Variants of a minibinder against a bacterial Hsp90 ATPase activator homologue

The target is a bacterial Activator of Hsp90 ATPase homologue 1/2-like C-terminal domain-containing protein.

Target sequence: MPDHPDHTFQATRHIAAPPAQVFAALTDPARLARWWGPNGFTNEVSLCEMRPGGRWVFVMHGPDGRAYPNENVFETLTPPQADHPDQPAQFVVRHVGAPLFRLHLTLHADGAGTRVEWAQVFDSAEVAAQLAALVVPANAQNLNRLSAEVLGAAPP

Starting minibinder sequence: MYNALILTDNGKHFKEKIDADSPEEAEVKLLKYLRENPKFKGENVTYFIKDGPEIKIQEFVHI

Folding the sequences together gives this model.
């Protein structure tokens, strides 16, 4: 449910894996570091406190050789509940550097797979508008990388 | 002509137009402006050098 539709970038992806397997890729720090970011970016993690209120600090290294310090707080880490399959898993990260945003990942059971909802909510509509041409394709690439991490790490 | 989007960690954003012949020249001019402007002293700044909607350069600096 978008509270700020003019500064929210939304995308979805079906992943042919159960929500628990998708959630594991979000909450294992080594896996998170492998898929986080658009194509060609890598992550050098200095701190990852995988718990609500925990800090997540890293440097993103771009394909152009530039380095982008990143600091985040995990706000919500709600795992999927097998006995309540109608209750989605939630992973919410607050980006505390510029640009200011929250990323919401919501995992819905979808047959034998998962429908992943990606909602990136910027604090500023103007900043969101200014960065849309960068962010929209970057979010699509990031979802592709998540899907590849989940499906590559969970052999049949 | 390039446009810069300048972000500080406290959530403020600023826009500047930069007359330059390349994105690299625009970045040099932007950095000079940031370092000379008291409002950015001691700030962490993320900036974007734009050609229309296209981001040509993205960088993080401590001024």
């Amino acid at each position: 449910m978008p509270d700020h539709p003019d500064h929210t970038f939304q995308a979805t992806r079906h992943i042919a894996a159960p929500p628990a397997q998708v959630f594991a890729a979000l909450t294992d720090p080594a896996r998170l570091a492998r898929w986080w970011g658009p194509n060609g970016f890598t992550n050098e993690v200095s701190l990852c406190e995988m718990r609500p209120g925990g800090r997540w600090v890293f440097v993103m290294h771009g394909p152009d050789g530039r380095a982008y310090p990143n600091e985040n707080v995990f706000e919500t880490l709600t795992p999927p509940q097998a006995d309540h399959p109608d209750q989605p898993a939630q992973f919410v990260v607050r980006h505390v550097g510029a640009p200011l945003f929250r990323l919401h990942l919501t995992l819905h059971a979808d047959g034998a797979g998962t429908r992943v909802e990606w909602a990136q909510v910027f604090d500023s509509a103007e900043v969101a508008a200014q960065l849309a041409a960068l962010v929209v394709p970057a979010n699509a690439q990031n979802l592709n990388r998540l899907s590849a991490e989940v499906l590559g790490a969970a052999p049949p | 002509m390039y446009n810069a989007l300048i972000l500080t960690d406290n959530g403020k954003h600023f826009k500047e137009k930069i007359d330059a012949d390349s994105p690299e020249e625009a970045e040099v001019k932007l950095l000079k402006y940031l370092r000379e402007n008291p409002k950015f002293k001691g700030e962490n700044v993320t900036y974007f050098i734009k050609d229309g909607p296209e981001i040509k350069i993205q960088e993080f600096v401590h001024i």

The structures and effects on binding described here are computed predictions, presumably reasonable but never measured.

Should the binder mutation F60→W be adopted, the target is predicted to be held about as tightly as by the starting design. On binder strand 4, F60 rests against target P69, and the larger tryptophan also reaches target Y68. The added contact brings no evident benefit, so the starting design remains the running best.

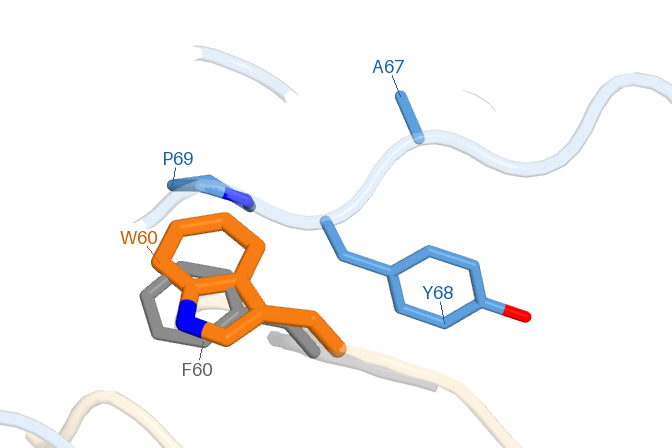
F60→W beside target A67, Y68 and P69, with the old side chain in gray, the new one in orange and target residues in blue. The close-ups each come from a single predicted structure, whose polar contacts are dashed; some don't hold up in repeat predictions, and the text doesn't count them.

Owing to T46→W on binder strand 3, the modelled complex weakens. Threonine only grazes target A98, whereas tryptophan lies against target Y68, and binder Q58 gains a backbone hydrogen bond to target R66. These gains do not explain the decline, and T46 is kept.

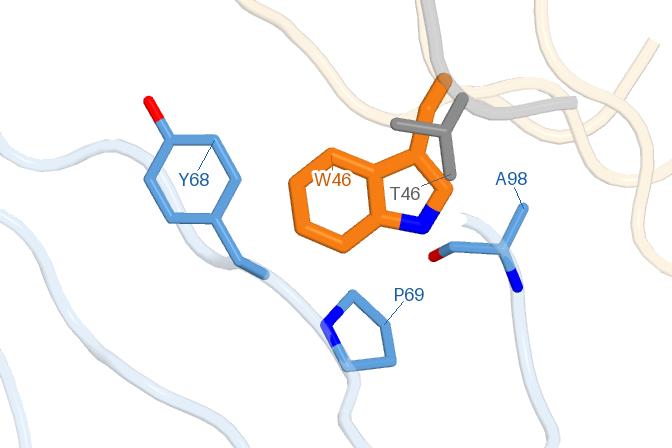
T46→W with target Y68, P69 and A98.

Following L5→Y on binder strand 1, the complex is predicted to be far less stable. Leucine sits against Q130 and L131 in a target helix. The variant cannot be placed reliably on the target, so its contacts are unknown, but an aromatic ring may be too bulky here. L5 stays.

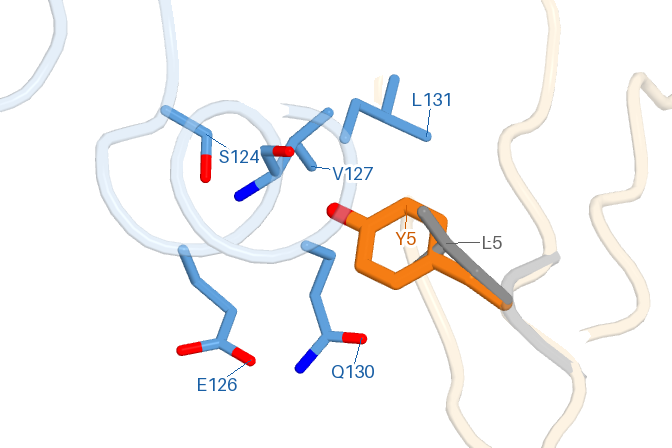
L5→Y overlaid on the earlier design's pose, near target V127, Q130 and L131.

Should Q58→K be made on binder strand 4, the expected hold on the target is about the same. Both residues lean on target Y68 and form a backbone hydrogen bond to it. That bond needs no particular side chain, and the methylene groups of lysine plausibly substitute for those of glutamine. The mutation is not carried forward.

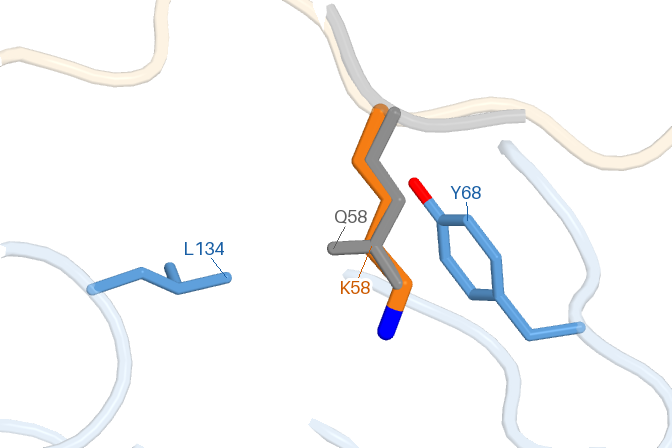
Q58→K with target Y68 and L134.

Owing to P53→I in a binder loop, the predicted complex weakens sharply. Proline only brushes target A133, and the variant has no dependable binding position. So slight a contact hardly accounts for the loss, but the ring of proline restricts the backbone and may hold the loop in shape. P53 is retained.

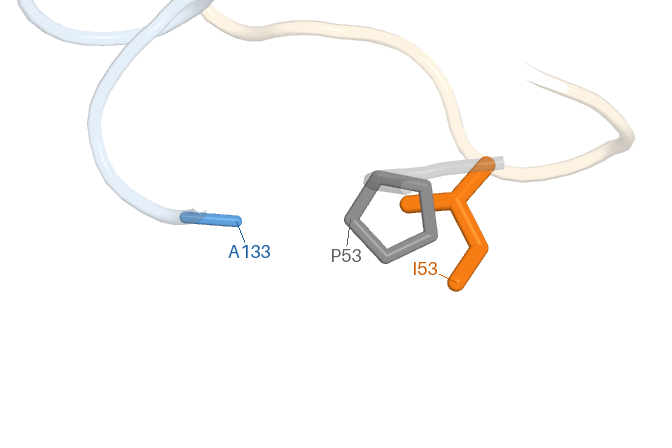
P53→I superimposed on the earlier design's pose, beside target A133.

Following K50→F on binder strand 3, the computed complex is much less stable. Lysine hydrogen-bonds to both the backbone and the side chain of target Q130. The phenylalanine side chain cannot donate such bonds, which may be why no trustworthy arrangement emerges for this variant. The running best is unchanged.

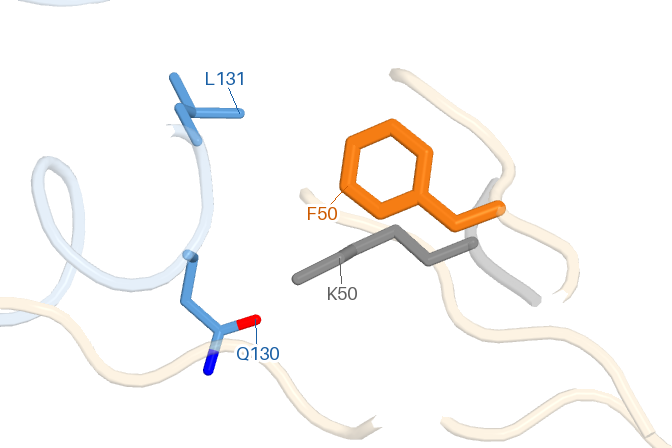
K50→F overlaid on the earlier design's pose, with target Q130 and L131.

Should F60→P be adopted, the target is expected to be held more weakly. The contact with target P69 disappears, proline finds no lasting partner, and the binder sits differently on the target. Proline lacks both an aromatic face and a backbone NH, so it may disturb strand 4 as well as remove packing. F60 stays.

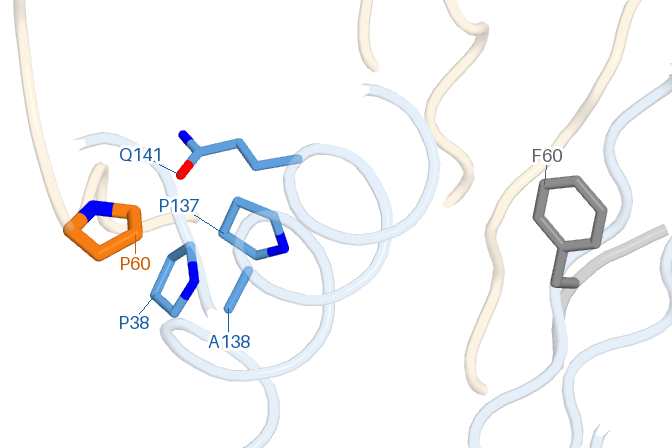
F60→P with the old binder laid onto the new pose, near target P38, P137, A138 and Q141.

Owing to L7→V on binder strand 1, the modelled complex weakens greatly. Leucine spans A98 and P99 in a target loop and V127 in a target helix. With valine, the placement of the binder is uncertain. The shorter side chain probably cannot bridge this nonpolar patch, and L7 is kept.

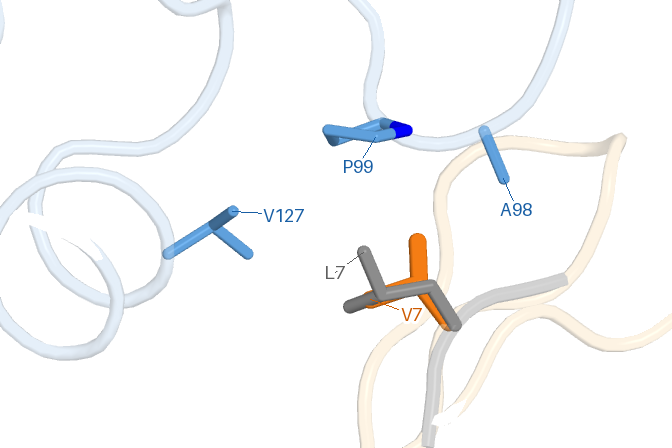
L7→V with target A98, P99 and V127.

Following Q58→M, the complex is predicted to be more stable. Methionine keeps both the backbone hydrogen bond to target Y68 and the packing against it, so no new partner explains the gain. A flexible, nonpolar side chain may suit the tyrosine ring better than one ending in an amide or a charge. This variant becomes the running best.

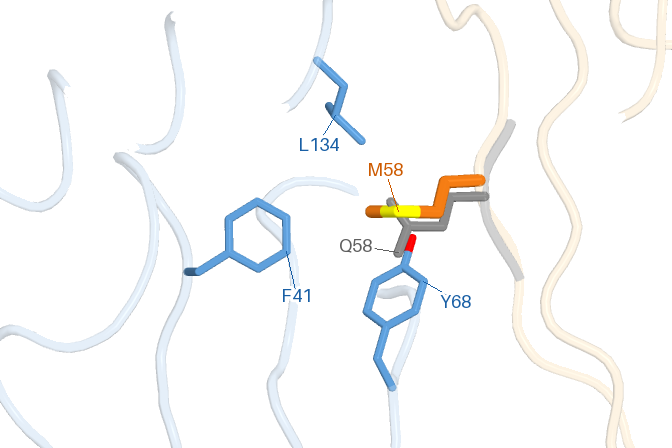
Q58→M with target F41, Y68 and L134.

Should T8→I be added on binder strand 1, the target is predicted to be held about equally tightly. Threonine and isoleucine both merely skim target A98, so the extra nonpolar surface appears to have little to rest on. The running best keeps T8.

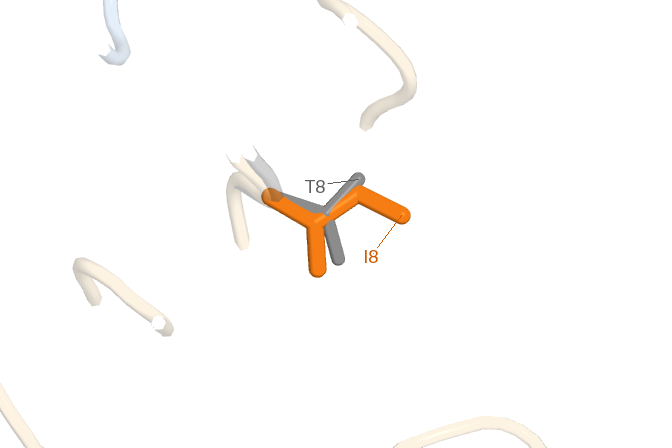
T8→I, with no target residue close enough to be drawn.

Owing to K50→Y, the computed complex weakens markedly. Tyrosine preserves the hydrogen bond to the backbone of target Q130 but loses the one to its side chain. Together with the phenylalanine variant, this suggests that the site prefers the flexible, charged donor of lysine to a rigid ring, even one bearing a hydroxyl. K50 remains.

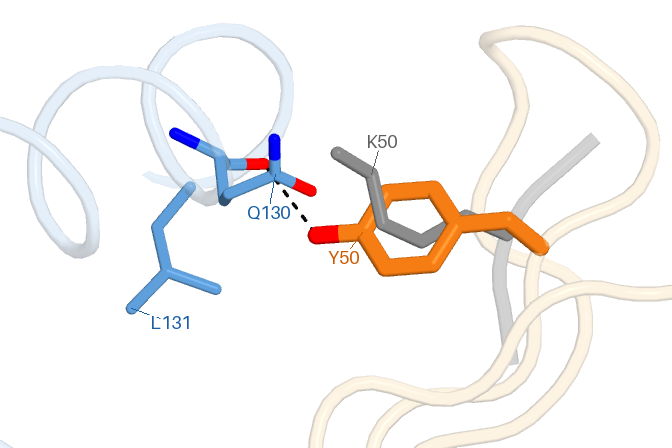
K50→Y with target Q130 and L131.

Following L5→F, the modelled complex is far less stable. Phenylalanine still meets target Q130 and L131 and also reaches V127, while target L134 loses its contact with binder F48 and gains one with binder M58. Both aromatic replacements of L5 fare badly, suggesting that a ring here upsets the fit against the target's helical surface. The mutation is dropped.

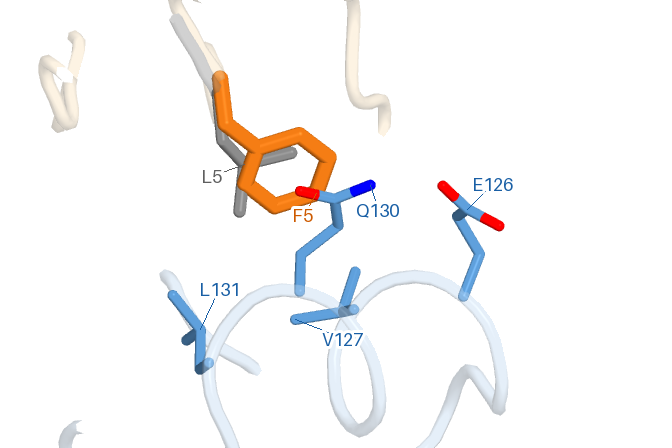
L5→F with target E126, V127, Q130 and L131.

Should E59→Y be introduced on binder strand 4, a weaker hold on the target is expected. Glutamate lies along target R66 and forms a salt bridge with it, whereas tyrosine contacts target R66 and Y68 without pairing charges. Target L134 again trades binder F48 for M58. Either the lost charge or the added bulk could contribute, and the variant is set aside.

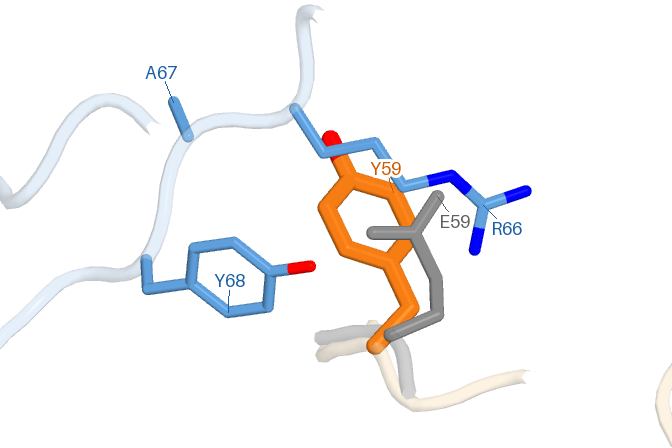
E59→Y with target R66, A67 and Y68.

Owing to I55→V on binder strand 4, the predicted complex strengthens. Both residues rest on target L134, so the contacts leave the gain unexplained. Valine keeps the β-branching that suits a strand and, being smaller, may fit more comfortably against the leucine. The mutation joins Q58→M in the running best.

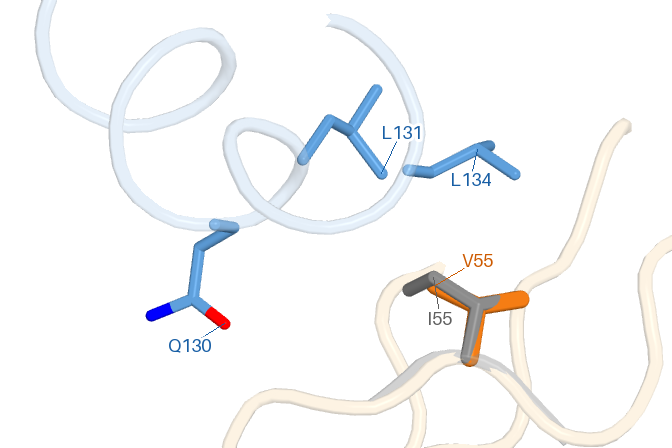
I55→V with target Q130, L131 and L134.

Following E59→G, the computed complex is more stable. Glycine gives up the salt bridge to target R66 and makes only glancing contact with R66 and Y68. Elsewhere, binder M58 gains a backbone hydrogen bond to target R66, and binder D9 gains a hydrogen bond to the backbone of target A98. Removing the side chain may let the proteins settle closer, which would point to bulk more than lost charge as the problem with tyrosine. The mutation is carried into the running best.

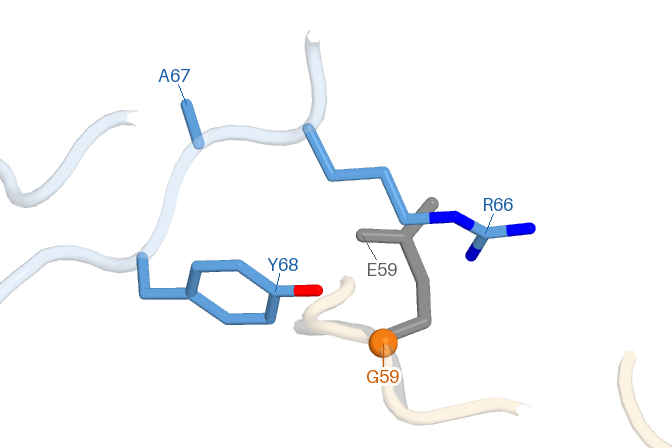
E59→G with target R66, A67 and Y68.

Should G59→I be adopted, the target is predicted to be held far more weakly. Isoleucine presses against target R66, which glycine scarcely reaches, but the hydrogen bonds from binder M58 to target R66 and from binder D9 to target A98 are lost. This reversal supports the idea that a side chain here obstructs a close approach. G59 is kept.

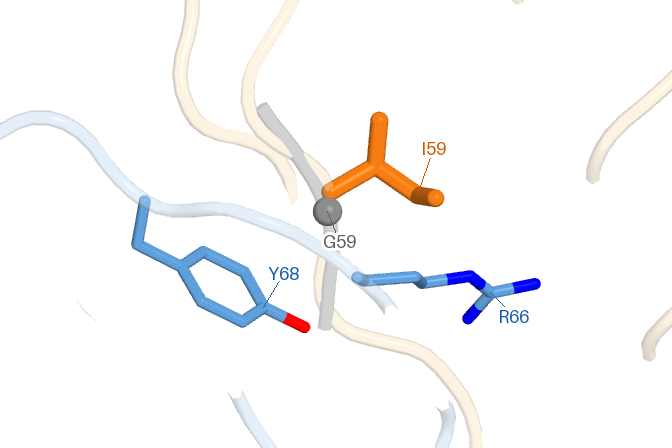
G59→I with target R66 and Y68.

The best design overall carries I55→V/Q58→M/E59→G, all on strand 4. It is predicted to bind far better than the starting design, and its interface is modelled with confidence.

Final minibinder sequence: MYNALILTDNGKHFKEKIDADSPEEAEVKLLKYLRENPKFKGENVTYFIKDGPEVKIMGFVHI

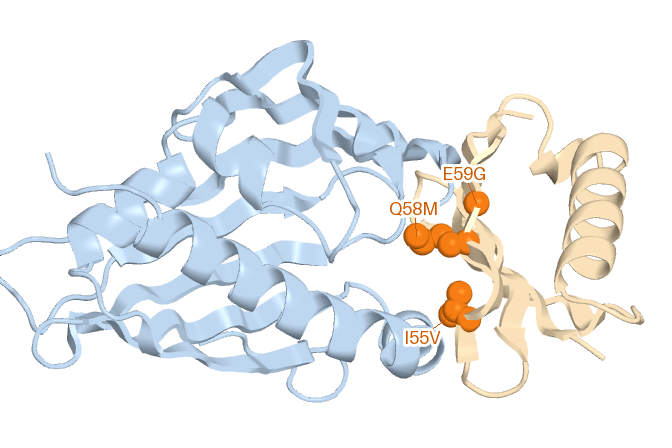
The whole final complex, with the target in pale blue, the binder in pale orange and the side chains that differ from the start as orange spheres.

Against the target's helical surface and the neighboring loop, the predictions favor nonpolar side chains of closely matched size. These are binder L5 on target Q130 and L131, binder L7 across target A98, P99 and V127, and binder V55 on target L134. They also favor lysine at binder position 50, as a hydrogen-bond donor to target Q130. Binder F48 covers target L131 and L134, binder H13 meets target E126 and V127, and binder K15 and E27 form salt bridges with target E126 and R66, respectively, although no variant tests these positions.

Along the target strand from R66 to P69, the predictions favor backbone pairing, with methionine at binder position 58 against target Y68, glycine at 59 and an aromatic residue at 60 against target P69. In the binder, they disfavor aromatic rings at positions 5 and 50, tryptophan at 46, shortening L7 to valine, exchanging P53 for isoleucine, bulky side chains at 59 and proline at 60. Added side-chain contact alone does not improve predicted binding in this series, whereas leaving room for backbone hydrogen bonds appears to be worth the loss of a salt bridge.